User: The target is a lipid/polyisoprenoid-binding YceI-like domain-containing protein from a gammaproteobacterium, and the binder is a nanobody.

Target sequence: MSNKFGYPFLHVTGDVQVKPGKGILRRVVLNGLTTAGDLTLYDSLTETGTVIAVLHLDPTTSISVQPISFKYDARFATGLYAGFDGTLVADLTFMYE

Starting nanobody: QVQLAESGGGLVQAGGSLRLSCAASGRTFSGYAEGWFRQAPGKERDFVAGIRIIIGTTYYADSVKGRFTITRDNYKNTLYLQMDSLKPEDTAVYYCKGGVVDGGSFYRYNVWGQGTLVTVSS

In silico complex, binder last:
């Protein structure tokens, strides 16, 4: 019997295995962006393999401090891994199942 | 596969300078180095400086602005970090990080170097 109270989330500021095994990526929330760079989302346990998405994040898009949300609703089979390129400094929240 | 190799670390007195190099080996079209990070004992690995390869825009952590300069030699596929006015708090293992985009496919991966030790004595 699983105990589900809302979507699981993970606060992310660097390379991380968000979830091992299959699941659903609901959304990624961009909380803050210090330097431009690429965030790659992998269907994988590590920072390599099949790419779900590459988010090209650029702080020159100056707006309010409201977070920006990227809705995916996408299945992953192996795992969900978040990879920062060599320039990206960002604050994110992942919501997933 | 692409490998990254750092060099140029060593022992230097406070106020001194060092230049780090990060060479990317393997297939040059698919691999590159973009950024420098550092890790002091007992601390997390921190961003130091980065350069966006196509645009050339540079970024620096606040703690190193005005003292460190990142550059890239595209012909040699080598990333550099010039470190001037070094302080004891700059003591760390310095790592370069780069990316690999394989053949225009949906496959990507990021690559870390093995690290080079910089020790700044007072």
């Amino acid at each position: 019997m699983s105990n589900k109270f809302g979507y699981p989330f993970l606060h992310v500021t660097g390379d991380v295995q968000v979830k091992p095994g299959k699941g659903i990526l609901r959304r990624v929330v961009l909380n803050g962006l210090t330097t431009a760079g690429d965030l790659t989302l992998y269907d994988s346990l590590t920072e390599t393999g099949t790419v779900i998405a590459v988010l090209h994040l650029d702080p020159t898009t100056s707006i309010s401090v409201q977070p920006i949300s990227f809705k995916y609703d996408a299945r992953f089979a192996t795992g969900l891994y978040a990879g920062f390129d060599g320039t990206l400094v960002a604050d994110l929240t992942f919501m997933y199942e | 596969q692409v490998q990254l190799a750092e060099s140029g670390g060593g022992l230097v007195q406070a106020g001194g300078s060092l230049r780090l190099s990060c060479a990317a080996s393997g297939r040059t079209f698919s691999g590159y180095a973009e950024g420098w990070f550092r890790q002091a004992p007992g601390k997390e690995r921190d961003f130091v400086a980065g350069i966006r390869i196509i645009i050339g825009t540079t970024y620096y952590a606040d703690s190193v602005k005005g003292r460190f300069t990142i550059t890239r030699d595209n012909y040699k596929n080598t990333l550099y970090l010039q470190m001037d006015s070094l302080k004891p708090e700059d003591t760390a293992v310095y790592y370069c990080k780069g990316g690999v985009v394989d053949g225009g496919s949906f496959y990507r991966y990021n690559v870390w170097g093995q690290g080079t030790l910089v020790t700044v004595s007072s």

Where is the site?

Advisor: It spans target strand residues including Thr35, Asp38, Thr40, Tyr42, Val54, Phe84 and Val89, and loop residues including Asp15, Glu47, Asp85, Gly86 and Thr87, so it is rich in acidic and polar groups. Numbering is sequential along each chain, with no antibody scheme. All structures and binding effects here are computed, and none is measured.

User: What does R52N/Y59H do to the starting design?

Advisor: In CDR2, Arg52 forms salt bridges with target Asp38 and Asp85 and a hydrogen bond with Thr87, while Tyr59 rests on target Thr35 and Ala36. The mutant is predicted to bind far more weakly, with no reliable placement on the target. Asparagine lacks the charge and reach to span two aspartates, a plausible cause, though the histidine may contribute.

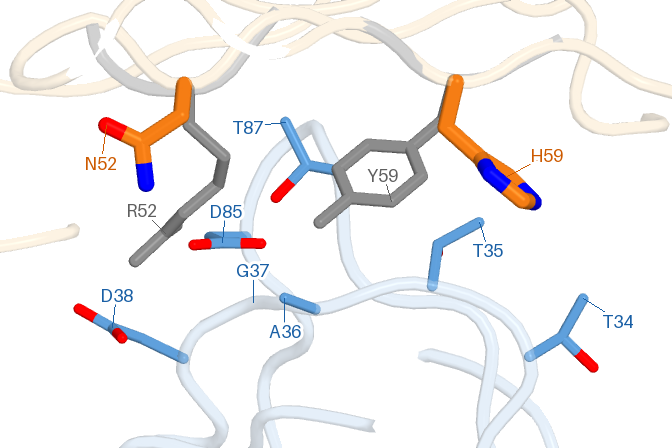
R52N/Y59H overlaid on the earlier pose near target Thr35, Asp38 and Asp85, with old side chains gray, new ones orange and target residues blue. These views use one predicted model apiece and draw its polar contacts as dashes; a bond that most other predictions lack is treated as absent in the text.

User: What about N110R?

Advisor: Asn110 in CDR3 hydrogen-bonds to target Glu47 and the backbone of Phe84. Predicted affinity decreases. Arg110 lies against target Glu47 and Asp85 and makes a backbone bond with Glu47, but the Phe84 bond is gone, as is binder Arg108's salt bridge to target Asp38. Even amid acids, a compact hydrogen-bonding group seems to fit here better than a long cation.

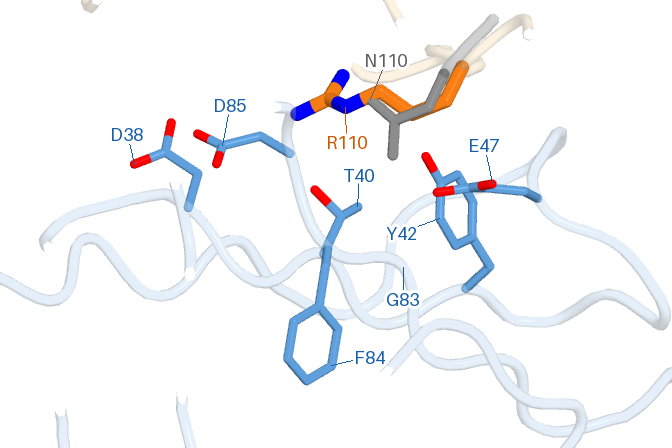
N110R with target Glu47, Phe84 and Asp85.

User: And Y107Q?

Advisor: Tyr107 in CDR3 leans on target Gly49. The edit is predicted to be tolerated, with essentially no change. Gln107 only grazes that glycine, so the ring's contact probably matters little. The starting sequence remains the working design.

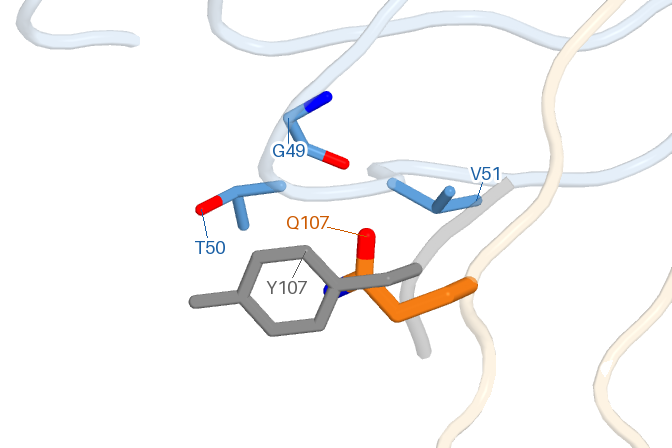
Y107Q with target Gly49, Thr50 and Val51.

User: How does Y59V/K97R fare?

Advisor: Tyr59 covers target Thr35 and Ala36. Lys97 in CDR3 pairs with target Asp15 and Glu47 and hydrogen-bonds to the Phe84 backbone. This is expected to be a much weaker binder, and its position becomes uncertain. Arginine keeps the charge, so its broader tip may fit poorly, or valine may be too short to replace the ring.

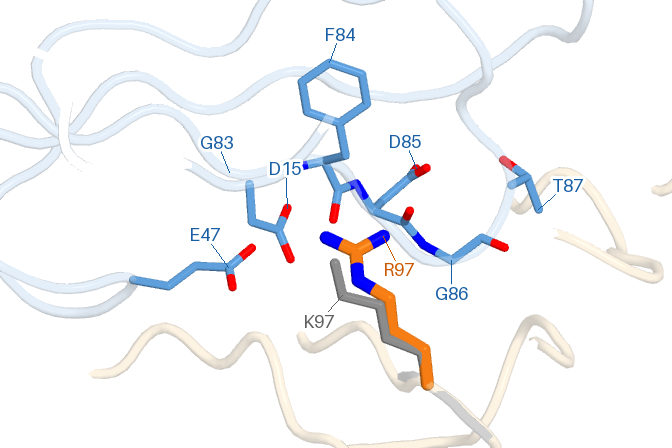
K97R overlaid on the earlier pose near target Asp15, Glu47 and Phe84.

User: What happens with G50A?

Advisor: Gly50 in CDR2 just brushes target Gly86 and Thr87. The edit is predicted to be severely damaging, leaving no trustworthy complex. Such light contact doesn't explain that by itself; there may be no room for even a methyl group.

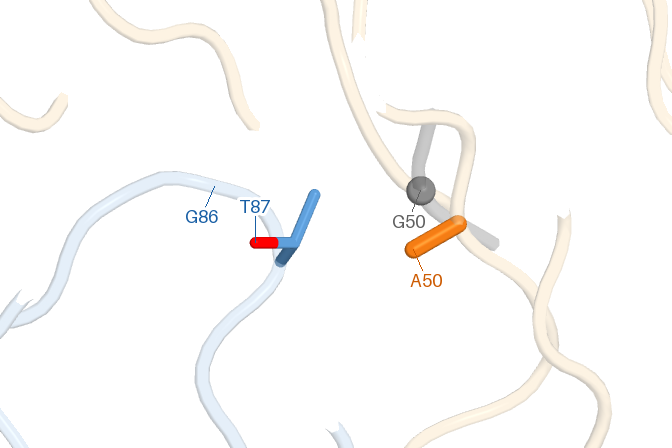
G50A with target Gly86 and Thr87.

User: And G35P/R108G?

Advisor: Gly35 in CDR1 skims target Gly86, while Arg108 in CDR3 pairs with target Asp38 and touches Val54. Predicted affinity decreases sharply, and no clear binding mode emerges. Proline removes a backbone NH and glycine removes a salt bridge, so either could be responsible.

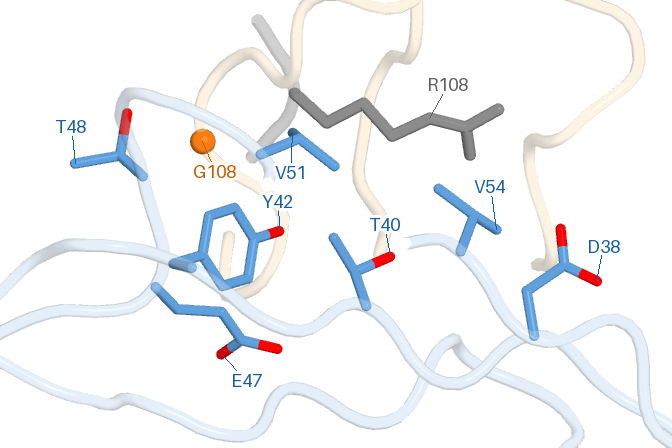
R108G overlaid on the earlier pose near target Asp38 and Val54.

User: What does R52Y/F106D do?

Advisor: Arg52 links target Asp38 and Asp85, and Phe106 in CDR3 lightly touches target Gly49, Thr50 and Val51. The mutant is predicted to bind much more weakly and cannot be placed reliably. Losing a cation while adding an acid probably suits this acidic site badly.

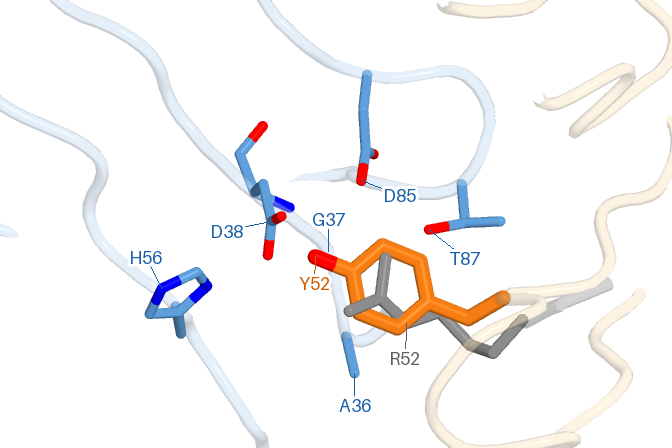
R52Y overlaid on the earlier pose near target Asp38, Asp85 and Thr87.

User: What about A33S/I55E?

Advisor: Neither Ala33 in CDR1 nor Ile55 in CDR2 has a consistent target contact. The pair is predicted to be advantageous and becomes the working design. Ser33 hydrogen-bonds to target Asp85 and the Gly86 backbone and touches Thr87, while Glu55 stays unengaged. Binder Asn110 gains contact with target Asp85, and binder Phe37 loses Gly86. The small hydroxyl is a plausible source of the gain, although it is not tested alone.

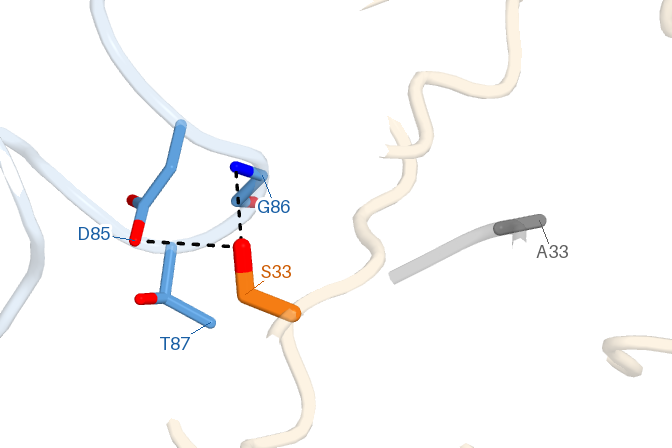
A33S with target Asp85, Gly86 and Thr87, the old binder overlaid on the new pose.

User: And G31I?

Advisor: Gly31 in CDR1 makes no lasting contact with the target. Predicted affinity increases, and the edit joins the working design. Ile31 makes none either, and binder Ser33 loses its touch on target Thr87, so the contacts don't explain the gain. Restricting the loop's flexibility is one possibility.

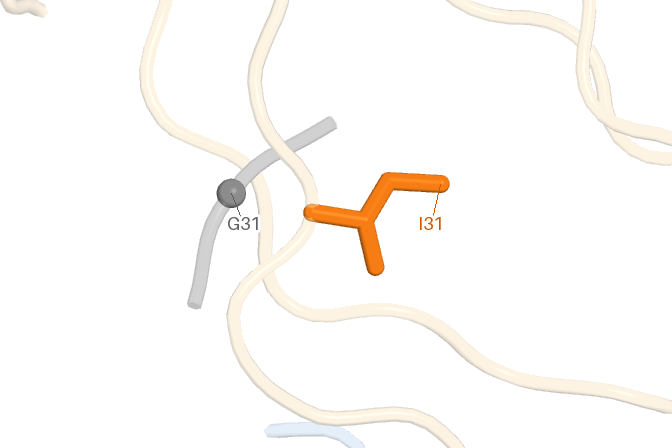
G31I, with no target residue near enough to be drawn.

User: How does Y32K/N110K do?

Advisor: Tyr32 in CDR1 lies against target Asp38 and Asp85, and Asn110 bonds to target Glu47 and Phe84. The mutant is expected to be a far weaker binder. Lys32 loses touch with the target, while Lys110 trades asparagine's hydrogen bonds for ones to target Thr40 and Tyr42. Added positive charge apparently cannot make up for the lost ring contacts and original bonds.

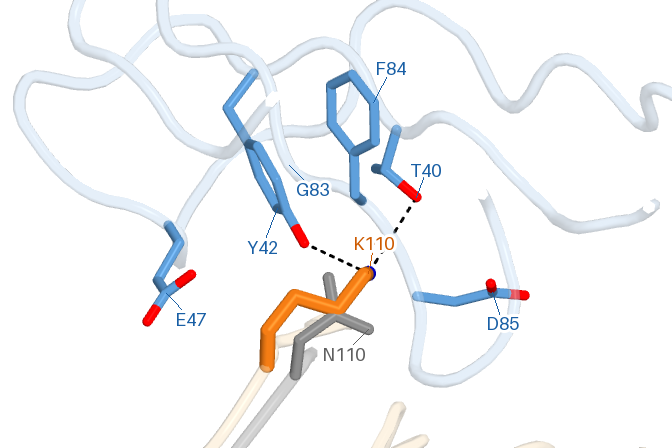
N110K with target Thr40, Tyr42, Glu47 and Phe84.

User: What about Y32F/G50E/K97H/N110L?

Advisor: Tyr32 meets target Asp38 and Asp85, and Gly50 grazes target Thr87. Lys97 pairs with target Asp15, Asn110 bonds to target Glu47, and both bond to the Phe84 backbone. Together the edits are predicted to be highly damaging, with no dependable arrangement of the chains. Lost polar bonds and crowding at binder position 50 are both plausible causes.

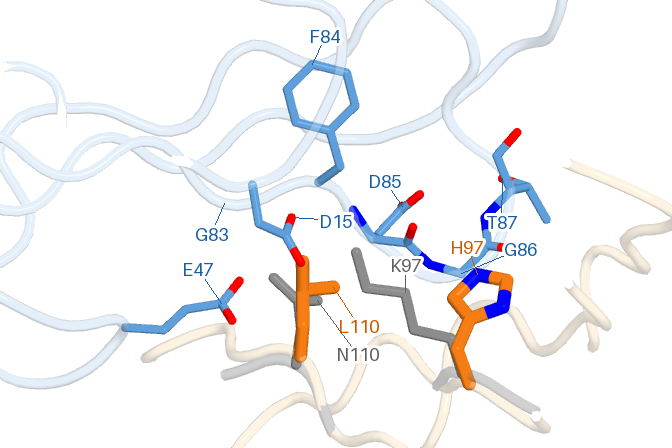
N110L and K97H overlaid on the earlier pose near target Asp15, Glu47 and Phe84.

User: And S33Q?

Advisor: Ser33 hydrogen-bonds to target Asp85 and the Gly86 backbone. Predicted affinity decreases steeply, and the nanobody finds no settled position. Glutamine can also form hydrogen bonds, so its length is the likely problem: both alanine and serine are small.

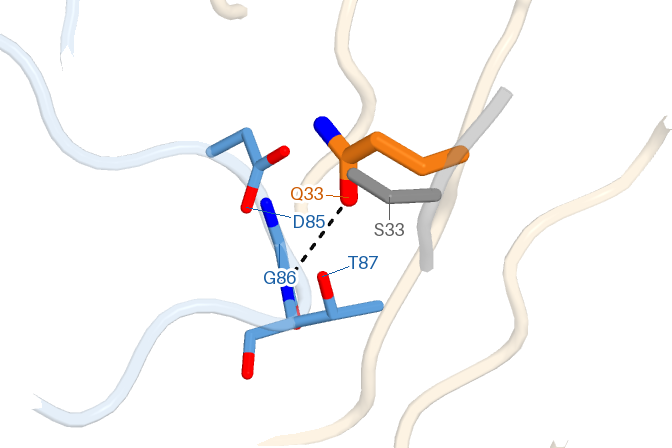
S33Q with target Asp85, Gly86 and Thr87.

User: What happens with Y32D/G35H/R52H/Y109R?

Advisor: Tyr32 and Arg52 both engage target Asp38 and Asp85. Gly35 now shares a backbone hydrogen bond with target Gly86, and Tyr109 in CDR3 brushes target Tyr42 and Glu47. This mutant is predicted to bind far more weakly, its placement unresolved. An acid replacing the ring and a largely neutral histidine replacing arginine could leave the aspartates facing repulsion, and bulk at binder position 35 may add to the harm.

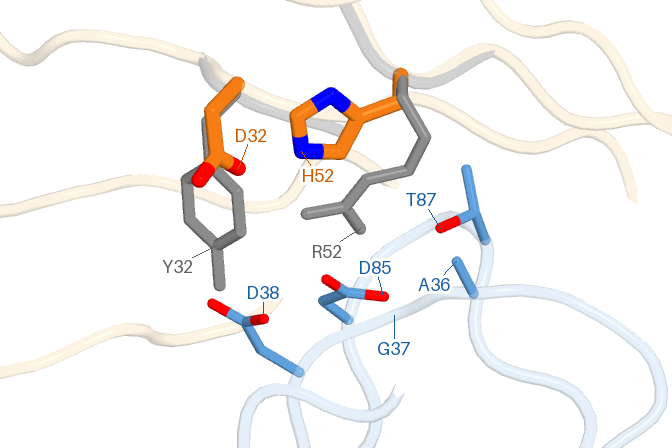
R52H and Y32D overlaid on the earlier pose near target Asp38, Asp85 and Thr87.

User: How about S33R/G35N?

Advisor: Ser33 and Gly35 both bond to the backbone of target Gly86, and the serine also holds Asp85. A much weaker binder is expected, with no credible docking. Both replacements are larger and may keep CDR1 from approaching the target loop closely.

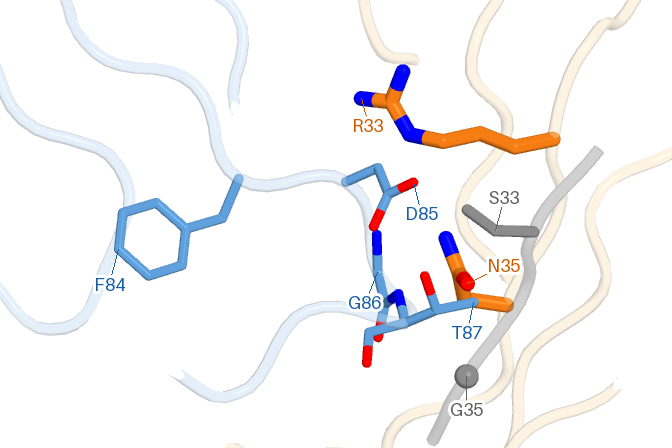
S33R/G35N with target Asp85, Gly86 and Thr87.

User: And S33D/K97L?

Advisor: Ser33 bonds to target Asp85 and Gly86, while Lys97 pairs with target Asp15 and bonds to Phe84. The combination is predicted to be very damaging, and the complex is poorly defined. Aspartate would face a like charge, and leucine can make neither of lysine's polar interactions, so both are suspects.

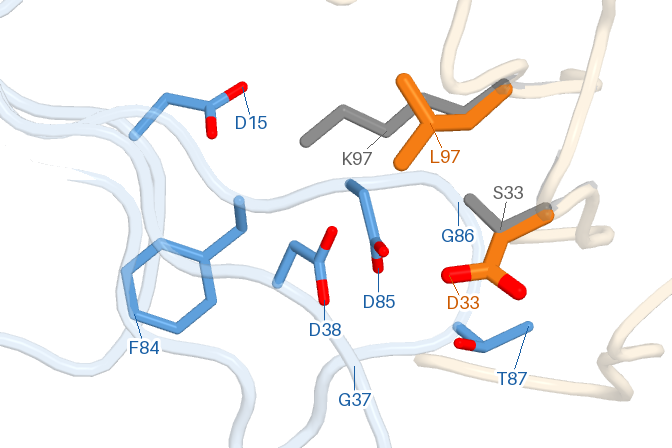
K97L and S33D overlaid on the earlier pose near target Asp15, Phe84 and Asp85.

User: What does E34M/T58I/S105G/F106T do?

Advisor: Glu34 in CDR1 only skims target Gly86 and Thr87. Thr58 in CDR2 and Ser105 and Phe106 in CDR3 have no consistent contacts at this stage. The mutant is predicted to bind more tightly and becomes the working design. Met34 skims the same residues, the other three stay unengaged, and binder Arg52 gains contact with target Gly37. Removing an acid that started close to target Asp85 may ease repulsion, but no single edit can be credited.

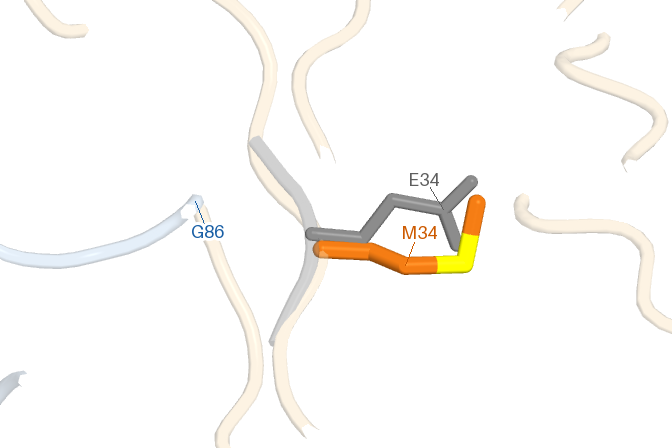
E34M with target Gly86.

User: What about Y32F/G35T/Y109R/N110T?

Advisor: Tyr32 rests on target Asp38 and Asp85, Gly35 bonds to target Gly86, Tyr109 grazes target Tyr42 and Glu47, and Asn110 bonds to target Glu47 and Phe84. Predicted affinity decreases greatly, with no convincing bound structure. Threonine may crowd binder position 35 or fail to reproduce asparagine's bonds at 110, though the four effects cannot be separated.

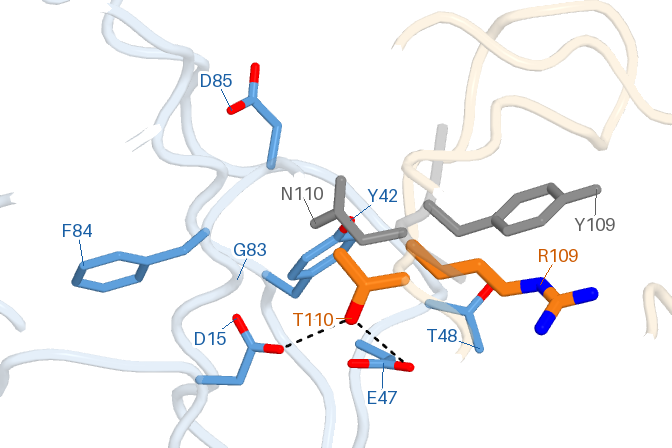
N110T and Y109R with target Tyr42, Glu47 and Phe84.

User: And R52H/Y59S?

Advisor: Arg52 bridges target Asp38 and Asp85 and bonds to Thr87, while Tyr59 covers target Thr35 and Ala36. The mutant is expected to be a much weaker binder. His52 scarcely reaches arginine's partners, and Ser59 keeps only Thr35. Binder Arg108 gains a hydrogen bond to target Thr40, which seems too little to offset the lost salt bridges and ring contact.

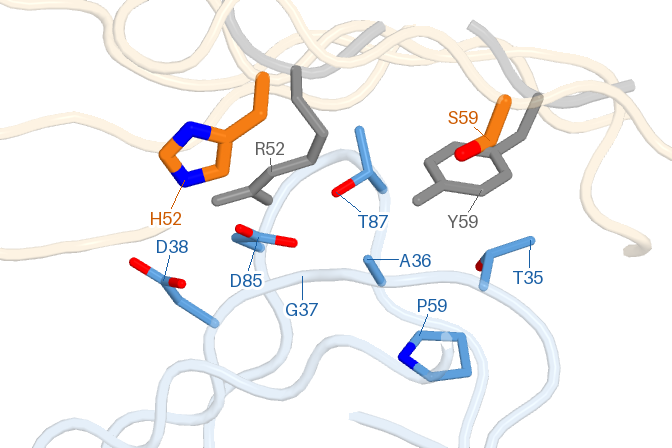
R52H/Y59S with target Thr35, Ala36, Asp38 and Asp85.

User: Which design is best overall?

Advisor: The one carrying G31I/A33S/E34M/I55E/T58I/S105G/F106T. It is predicted to bind far more tightly than the start, with a confidently modelled interface.

Final sequence: QVQLAESGGGLVQAGGSLRLSCAASGRTFSIYSMGWFRQAPGKERDFVAGIRIIEGTIYYADSVKGRFTITRDNYKNTLYLQMDSLKPEDTAVYYCKGGVVDGGGTYRYNVWGQGTLVTVSS

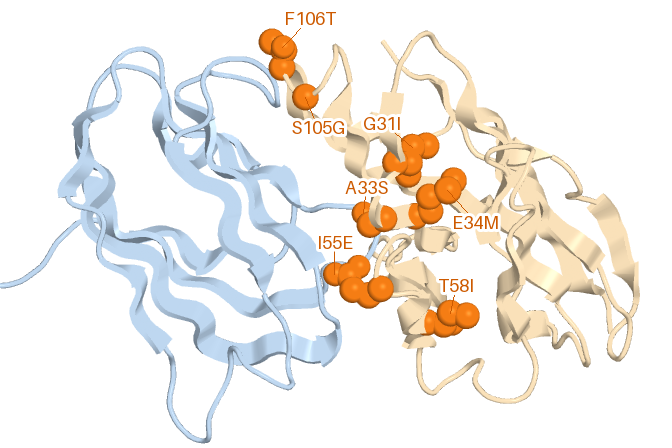
The whole final complex, with the target pale blue, the binder pale orange and side chains that differ from the start as orange spheres.

User: What does this target want from a binder?

Advisor: The predictions favor precisely placed cations: binder Arg52 between target Asp38 and Asp85, Arg108 at Asp38, and Lys97 at Asp15. They favor a compact amide, binder Asn110, bonding to target Glu47 and Phe84, and small residues against the target's Asp85–Thr87 loop: serine at binder position 33 and glycine at 35 and 50.

Around these, binder Tyr32 lies against target Asp38 and Asp85, Tyr59 on Thr35 and Ala36, framework Phe37 on Gly86, and Phe47 on Thr35 and Val89, while Trp112 bonds to Asp15. Many of these positions change only in combination or not at all, so their individual weight is uncertain.

The predictions disfavor bulk at binder positions 33, 35 and 50, acids facing the target's aspartates, loss of the existing salt bridges, and long cations at 110, however well their charge seems to match.